Client: The target is a carrier domain-containing protein from Helicobacter, possibly one domain of a longer chain, and our binder is a nanobody. Which surface of the target does the binder cover?
Target sequence: MEKIYKKLQDILELDVINDKDLLEDFEDWDSLSIITLITFLDKEYGIVLYTNEIKSAKTVGDLVALIQKKR
Starting binder sequence: QVQLQESGGGLVQAGGSLRLSCAVSGIIFSDYLMYWYRQAPGKQRELVAIILRDGDAAYADSAKGRFTISRDNTKNTVYLQMDNLKPEDTAVYYCNAQKQGGDYWGQGTQVTVSS

Here is the predicted structure of the unmutated complex.
Amino acid sequence: MEKIYKKLQDILELDVINDKDLLEDFEDWDSLSIITLITFLDKEYGIVLYTNEIKSAKTVGDLVALIQKKR
Amino acid sequence: QVQLQESGGGLVQAGGSLRLSCAVSGIIFSDYLMYWYRQAPGKQRELVAIILRDGDAAYADSAKGRFTISRDNTKNTVYLQMDNLKPEDTAVYYCNAQKQGGDYWGQGTQVTVSS
């Protein structure tokens, strides 16, 4: 859990993120960021996700919930 | 024994093109995320491109628009097409295969771009 939020903060270059923040509002939420997150989840947790699955999440909270359900 | 074998490097004039290949054996290639990295003299190794299992890809800013990563799961090979090469692209290029429980590197292939 904490590692996932910390990785998102690192990718998005943010000190603070909230579950209700819209992902599309972040300038750094792009193809490289999405694929970087996918590779982290694979290497760290063995979770296999694809870009279309990640893109279905609207908020930070939705994304974290999606990740949690895959475990 | 896992082997990643890069090829296709060499000397090329600025503005030219090269195609790098990395042939992979000893793993189930289709299970791995594939990467190209590069390291110039005196610099840290840096990401160039990533390709997912399904072929979806992303690029570092320095490569975007000039380089194309692709994979052929039937040939167990990942490629890097490099167009409009610049002297600053001069580096040893490494392929890398990753998944949970696996992280394998090739020996690298030298790319030298003359001005």
């Amino acid at each position: 859990m904490e590692k996932i939020y910390k990785k998102l903060q690192d990718i998005l270059e943010l000190d603070v993120i909230n579950d209700k923040d819209l992902l599309e509002d972040f300038e750094d939420w792009d193809s490289l960021s999405i694929i970087t997150l996918i590779t982290f989840l694979d290497k760290e947790y063995g979770i296999v996700l694809y870009t279309n699955e990640i893109k279905s999440a609207k908020t930070v909270g939705d994304l974290v919930a999606l990740i949690q359900k895959k475990r | 024994q896992v082997q990643l074998q890069e090829s296709g490097g060499g000397l090329v004039q600025a503005g030219g093109s090269l195609r790098l290949s990395c042939a992979v054996s000893g793993i189930i290639f289709s299970d791995y995320l594939m990467y190209w990295y590069r390291q110039a003299p005196g610099k840290q190794r840096e990401l160039v491109a990533i390709i997912l299992r399904d072929g979806d890809a992303a690029y570092a800013d320095s490569a975007k628009g000039r380089f194309t990563i692709s994979r052929d799961n039937t040939k167990n090979t990942v490629y890097l097409q490099m167009d409009n090469l610049k002297p600053e692209d001069t580096a040893v290029y490494y392929c890398n295969a990753q998944k949970q429980g696996g992280d394998y590197w090739g020996q690298g292939t030298q790319v030298t771009v003359s001005s």

Consultant: It covers a helical face with a greasy patch and a charged edge. Numbering runs straight along each chain. The patch is target Leu32, Ile35 and Ile38, met by binder Ile50, Leu52 and Ala58 from CDR2. Target Thr39 lies against binder Leu33 and Tyr35 of CDR1, and Leu33 also reaches target Asp42. At the charged edge, binder Arg53 forms a salt bridge with target Asp42, while CDR3 residues Gln98, Gln100 and Asp103 engage target Lys43. Nearby, binder Asp54 rests on target Tyr50 and binder Asp56 hydrogen-bonds to target Thr51. All of this, like every effect we discuss, comes from computed structures and scores of the modelled interface, not from measurement.

Client: Would swapping the parent sequence for the Ile50Val variant improve our hit against the target?

Consultant: No, a predicted setback. Ile50 is in CDR2, against target Ile35, and Val50 keeps that contact. Valine is slightly smaller, so the likely cost is some lost hydrophobic contact. The parent sequence stays as it is.

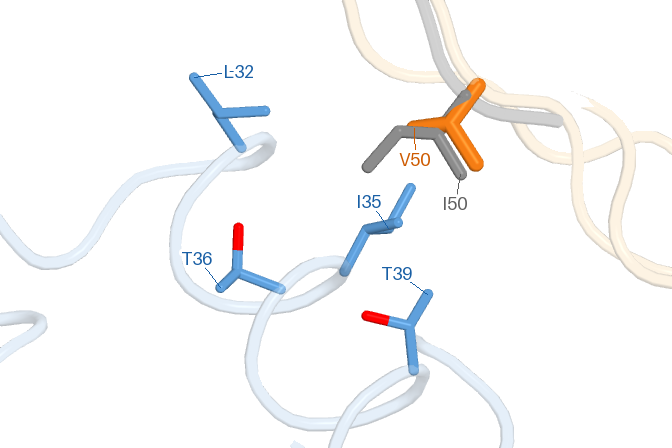
Close-up of Ile50Val near target Leu32, Ile35, Thr36 and Thr39, with the old side chain gray, the new one orange and the target's residues blue. Only one of the repeated predictions is pictured each time, with dashes for its possible hydrogen bonds; the text goes by what most predictions agree on, which may be fewer bonds.

Client: Explain what Ala58Lys does to the binding of the binder.

Consultant: It is predicted to impair binding badly. Ala58, in CDR2, is a small residue nestled against target Leu32 and Ile35. With Lys58 the model finds no reliable placement for the binder. A plausible reason is that a long, charged side chain suits neither the space nor the greasy surroundings. The mutation is dropped.

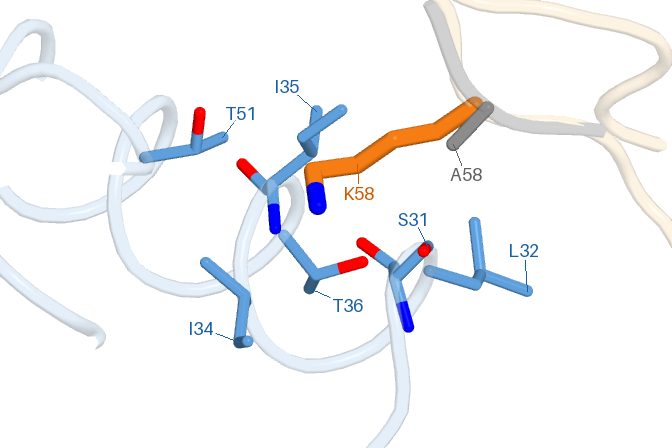
Close-up of Ala58Lys, laid onto the earlier design's pose, near target Ser31, Leu32, Ile34, Ile35, Thr36 and Thr51.

Client: Is Asp54Asn expected to be affinity-enhancing or affinity-reducing?

Consultant: Expected to be enhancing, by a plain margin. Residue 54, in CDR2, touches target Tyr50 both before and after. Around it, binder Leu52 now also meets Tyr50, and the Asp56 side chain hydrogen-bonds to the backbone of target Thr51. Perhaps a neutral amide sits more easily against the aromatic ring than a charged carboxylate does. Asn54 joins the parent sequence.

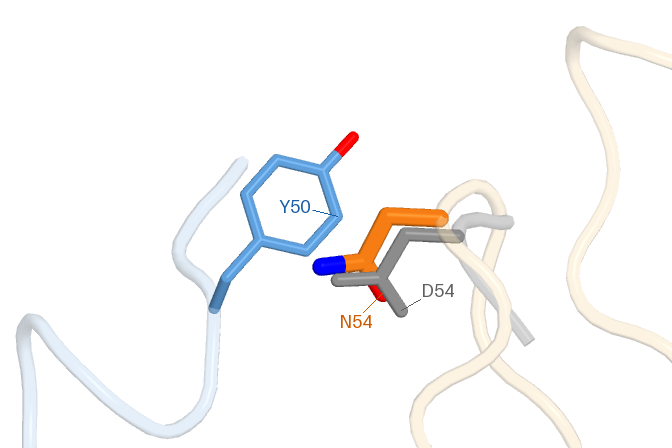
Close-up of Asp54Asn beside target Tyr50.

Client: Is the Leu52Asp variant predicted to strengthen or weaken binding to the target?

Consultant: Predicted to weaken it, by a large margin. In the parent sequence, Leu52 of CDR2 lies against target Ile35, Ile38 and Tyr50. Once it is aspartate, the predicted pose can no longer be trusted. The likely problem is a negative charge placed where the target offers mostly hydrophobic surface. Leu52 stays.

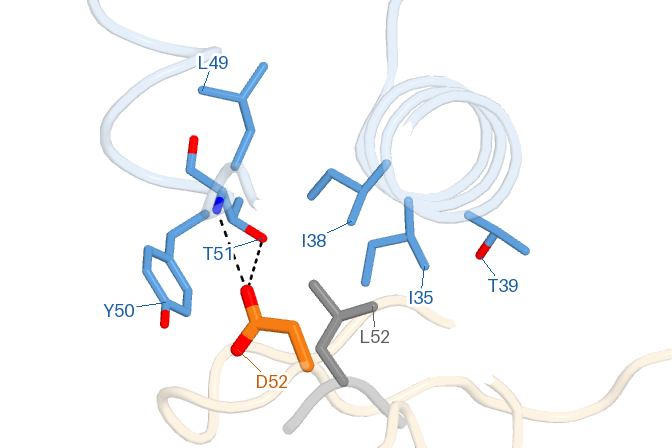
Close-up of Leu52Asp near target Ile35, Ile38, Thr39, Leu49, Tyr50 and Thr51.

Client: True or false: with Leu33Ile/Asn54Asp/Gln98Arg/Gln100Gly, the binder no longer binds the target as well as the parent sequence.

Consultant: True, it is predicted to bind far less well. Leu33 touches target Thr39 and Asp42, Asn54 touches Tyr50, Gln98 hydrogen-bonds to Lys43, and Gln100 contacts Lys43 and Gly46. None of these contacts can be relied on in the variant, because its pose is uncertain. Gln98Arg brings a positive charge towards target Lys43, which may hurt, but four mutations arrive together and the blame can't be divided. The parent sequence is unchanged.

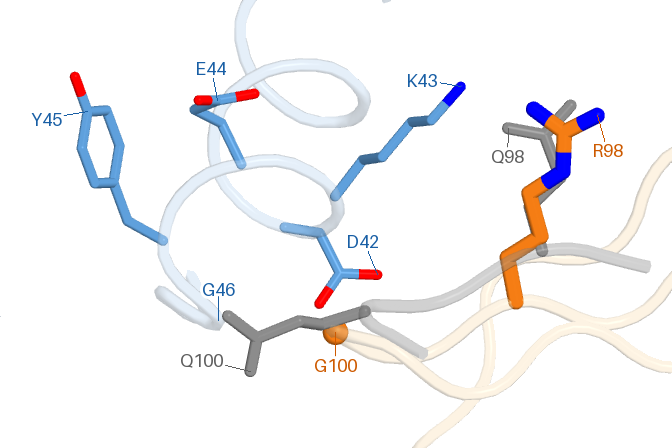
Close-up of Gln98Arg and Gln100Gly near target Asp42, Lys43, Glu44, Tyr45 and Gly46.

Client: Would swapping the parent sequence for the Asn54Tyr variant improve our hit?

Consultant: No, the prediction is a severe setback. Tyr54 still contacts target Tyr50, so the direct contact survives, but neighbouring Leu52 loses its own hold on Tyr50. The larger ring may be crowding that neighbour. Asn54 remains.

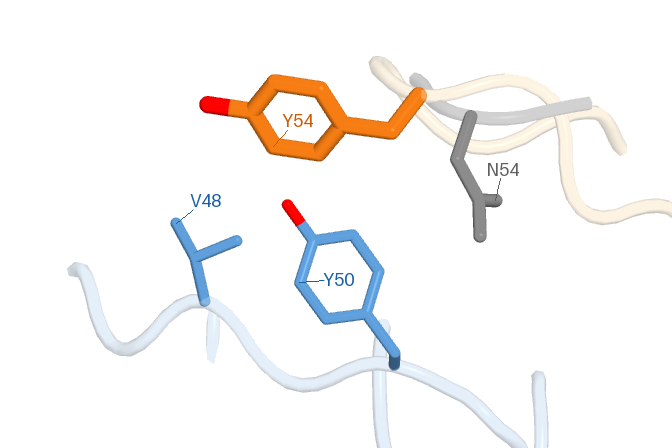
Close-up of Asn54Tyr near target Val48 and Tyr50.

Client: Explain what Leu52Phe does to the binding of the binder.

Consultant: It is predicted to impair binding severely. Phenylalanine is hydrophobic, like the leucine that meets target Ile35, Ile38 and Tyr50, yet the model gives no dependable pose. Since greasiness is retained, the size and shape of the ring are the likelier trouble. Leu52 is kept.

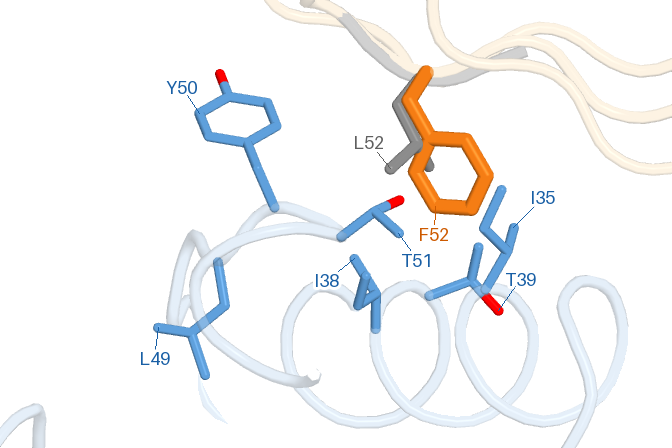
Close-up of Leu52Phe, laid onto the earlier design's pose, near target Ile35, Ile38, Thr39, Leu49, Tyr50 and Thr51.

Client: Is Leu33Phe expected to be affinity-enhancing or affinity-reducing?

Consultant: Expected to be reducing. Phe33, in CDR1, still reaches target Thr39 and Asp42, and binder Ile50 and Ala58 pick up target Leu32 and Ser31. Against that, Leu52 loses Tyr50, Asp56 loses its hydrogen bond to the Thr51 backbone, and Gln100 loses Gly46. The added bulk probably shifts the neighbouring contacts. The parent sequence keeps Leu33.

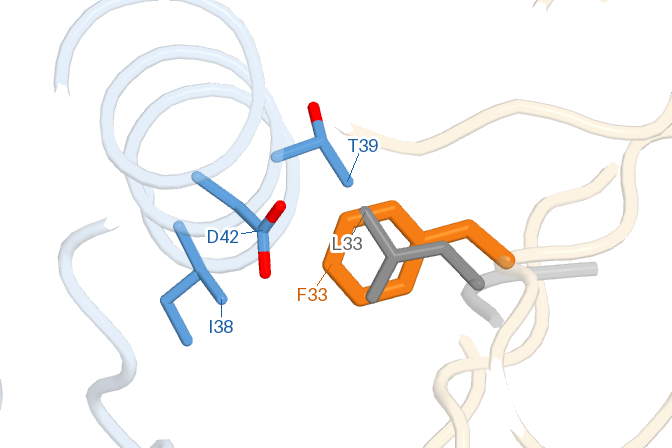
Close-up of Leu33Phe near target Ile38, Thr39 and Asp42.

Client: Is the Lys99Tyr variant predicted to strengthen or weaken binding to the target?

Consultant: Predicted to weaken it, heavily. Lys99, in CDR3, only grazes target Asp42 and Lys43, but Tyr99 has no steady contact at all, and neighbouring Gln100 lets go of Lys43 and Gly46. Losing a positive charge near target Asp42 is a reasonable explanation. The mutation isn't carried forward.

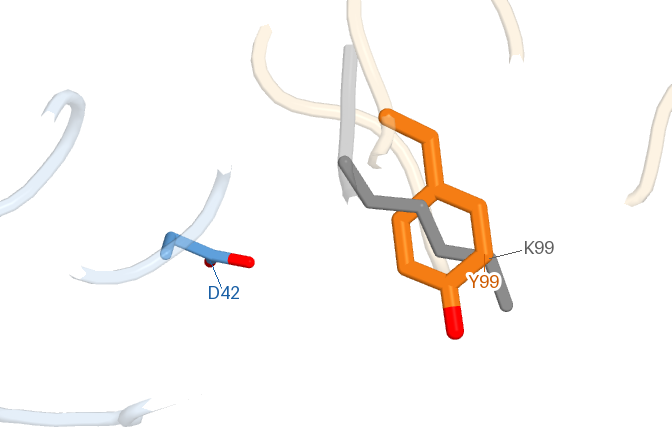
Close-up of Lys99Tyr near target Asp42.

Client: True or false: with Arg53Ile/Asn54Trp/Ala57Tyr/Tyr59Ile, the binder no longer binds the target as well as the parent sequence.

Consultant: True, and the predicted loss is large. Arg53 holds the salt bridge to target Asp42 and Asn54 sits on Tyr50, while Ala57 and Tyr59 make only light contact with Ile35 and Leu32. The variant has no trustworthy pose. Isoleucine at 53 cannot form a salt bridge, which may contribute, but the four mutations aren't separated. The parent sequence stands.

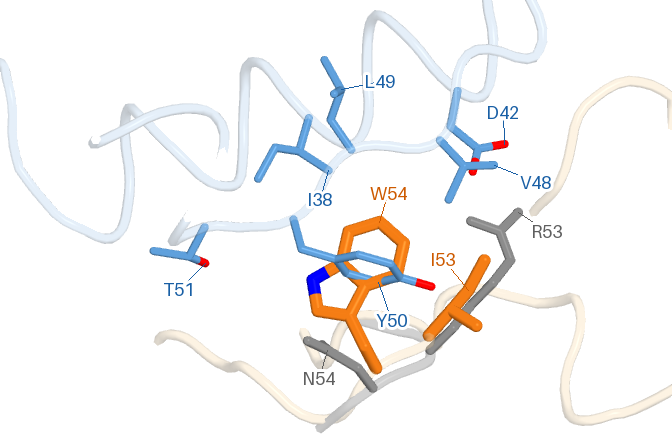
Close-up of Arg53Ile and Asn54Trp, laid onto the earlier design's pose, near target Ile38, Asp42, Val48, Leu49, Tyr50 and Thr51.

Client: Would swapping the parent sequence for the Lys99Arg variant improve our hit?

Consultant: Yes, a plain improvement is predicted. Arg99 brushes target Asp42 and Lys43 just as Lys99 does, so the contacts themselves don't explain the gain. What can be said is that the positive charge near Asp42 is preserved. Arg99 joins Asn54 in the parent sequence.

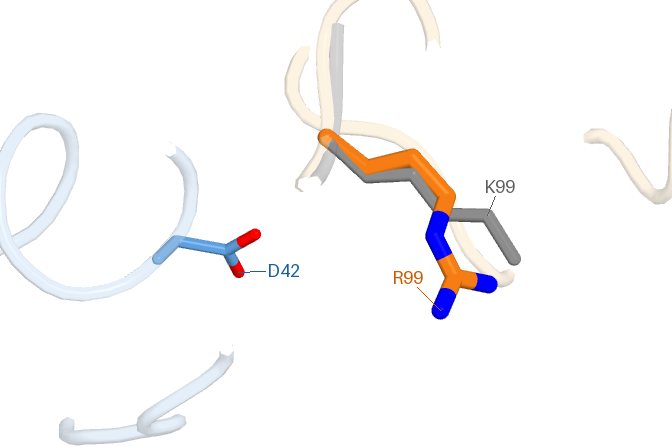
Close-up of Lys99Arg near target Asp42.

Client: Explain what Ile50Val does to the binding of the binder now that the parent sequence carries Asn54 and Arg99.

Consultant: It is predicted to impair binding here too. The valine again keeps its contact with target Ile35, and its smaller hydrophobic surface remains the likely reason. Ile50 stays.

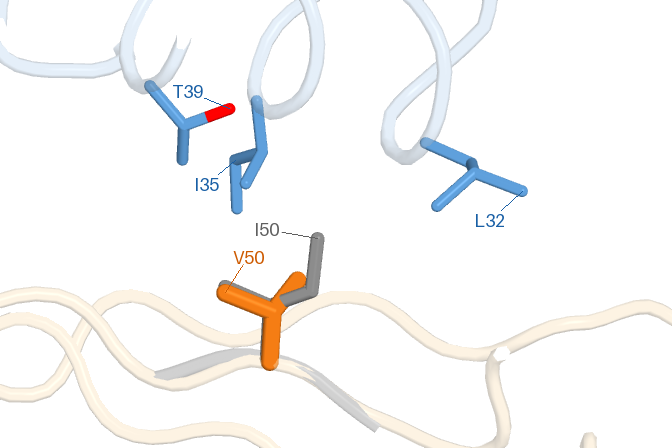
Close-up of Ile50Val near target Leu32, Ile35 and Thr39.

Client: Is Tyr35Asn expected to be affinity-enhancing or affinity-reducing?

Consultant: Expected to be strongly reducing. Tyr35, in CDR1, lies against target Thr39, and Asn35 makes no steady contact with the target. Ile50 gains a contact with Thr39, but that evidently doesn't compensate. The shorter side chain probably leaves a gap where the tyrosine was. Tyr35 is retained.

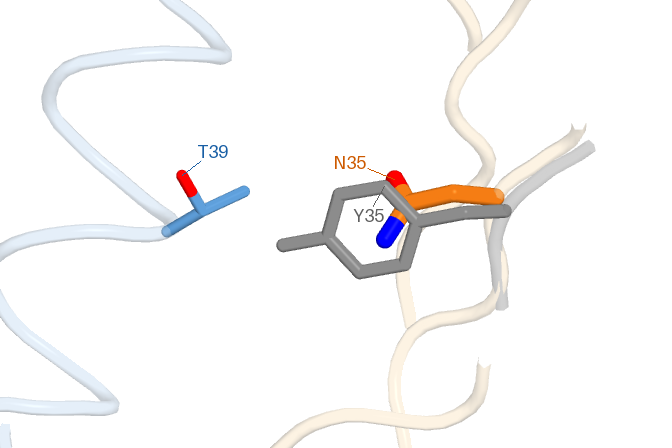
Close-up of Tyr35Asn near target Thr39.

Client: Is the Asn54Asp variant predicted to strengthen or weaken binding to the target?

Consultant: Predicted to weaken it, by a large margin. This restores the original residue at 54. Asp54 still touches target Tyr50, but Leu52 loses Tyr50 and Asp56 loses its hydrogen bond to the Thr51 backbone, the same two contacts that arrived with Asn54. That again fits a preference for a neutral side chain here. Asn54 stays.

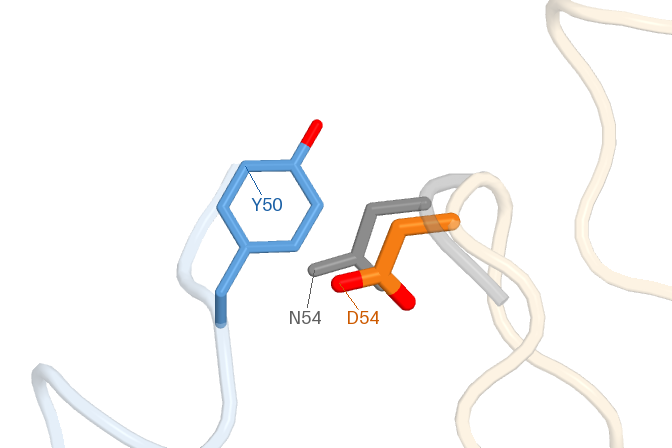
Close-up of Asn54Asp beside target Tyr50.

Client: True or false: with Leu33Pro, the binder no longer binds the target as well as the parent sequence.

Consultant: False; it is predicted to bind about equally well. Pro33 gives up Thr39 and only skims Asp42. Elsewhere, Leu52 loses Tyr50 and Gln100 loses its backbone hydrogen bond to Asp42, while Arg53 gains Val48. On contacts alone one might expect a decline, so they don't account for the tie. The parent sequence keeps Leu33.

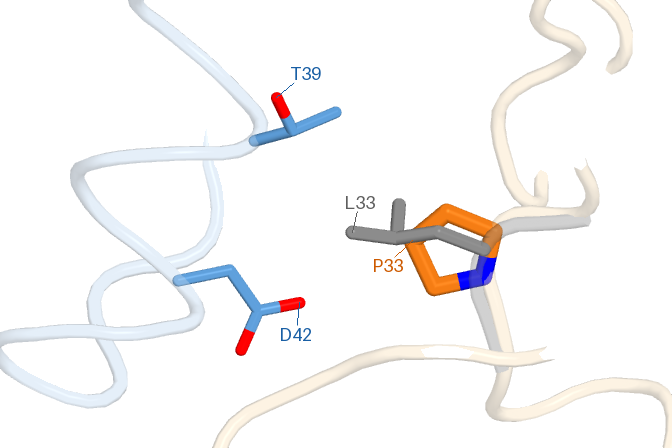
Close-up of Leu33Pro near target Thr39 and Asp42.

Client: Would swapping the parent sequence for the Leu52Val/Arg53Lys/Tyr59Leu/Gln100Arg variant improve our hit?

Consultant: Yes, a plain improvement is predicted. Val52 keeps target Ile35 and Ile38 but loses Tyr50. Lys53 preserves the salt bridge with Asp42, as its matching charge allows, and Leu59 still only skims Leu32. Arg100 stays against Lys43, despite the like charge, but gives up Gly46 and the backbone hydrogen bond to Asp42. Leu33 gains Lys43. The contacts don't show which mutation helps, so the credit belongs to the set, which enters the parent sequence.

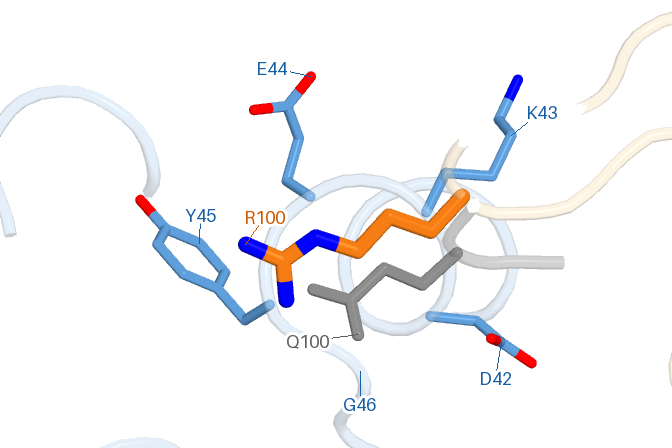
Close-up of Gln100Arg near target Asp42, Lys43, Glu44, Tyr45 and Gly46.

Client: Which design is the best overall, then?

Consultant: This last one, carrying Asp54Asn, Lys99Arg and Leu52Val/Arg53Lys/Tyr59Leu/Gln100Arg. It is predicted to be far better than the starting design, with a confident modelled interface.
Final binder sequence: QVQLQESGGGLVQAGGSLRLSCAVSGIIFSDYLMYWYRQAPGKQRELVAIIVKNGDAALADSAKGRFTISRDNTKNTVYLQMDNLKPEDTAVYYCNAQRRGGDYWGQGTQVTVSS

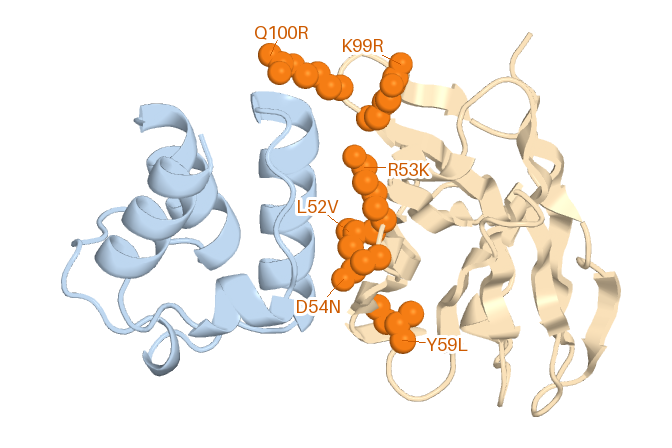
The whole final complex, with the target pale blue, the binder pale orange and the side chains that differ from the start shown as orange spheres.

Client: What does this target want from a binder?

Consultant: The predictions favor a snug, greasy CDR2 against target Leu32, Ile35 and Ile38. Position 50 prefers isoleucine to valine. Position 52 wants a compact aliphatic residue: leucine serves, valine works within the final set, and aspartate and phenylalanine both fail. Position 58 suits small alanine, not lysine.

Around that core, position 53 should carry a positive charge for target Asp42; arginine and lysine both form the salt bridge. Position 54 favors asparagine against Tyr50, over aspartate or bulky tyrosine. Asp56 is worth keeping for its hydrogen bonds to Thr51, though no variant tests it. In CDR1, Tyr35 fills the space by Thr39 better than asparagine, while position 33 accepts leucine or proline but not phenylalanine.

In CDR3, position 99 favors a positive charge, arginine above lysine, and tyrosine is poor. Gln98 hydrogen-bonds to Lys43 and is best left alone, although its replacement is only seen among other mutations. Arginine at 100 is acceptable in the final set, but its own effect is unknown. One loose end is binder Asp61, which sits near target Asp30 with the same charge; no variant addresses it.

Above all, avoid burying charge in the greasy patch or forcing large rings into positions 33, 52 and 54.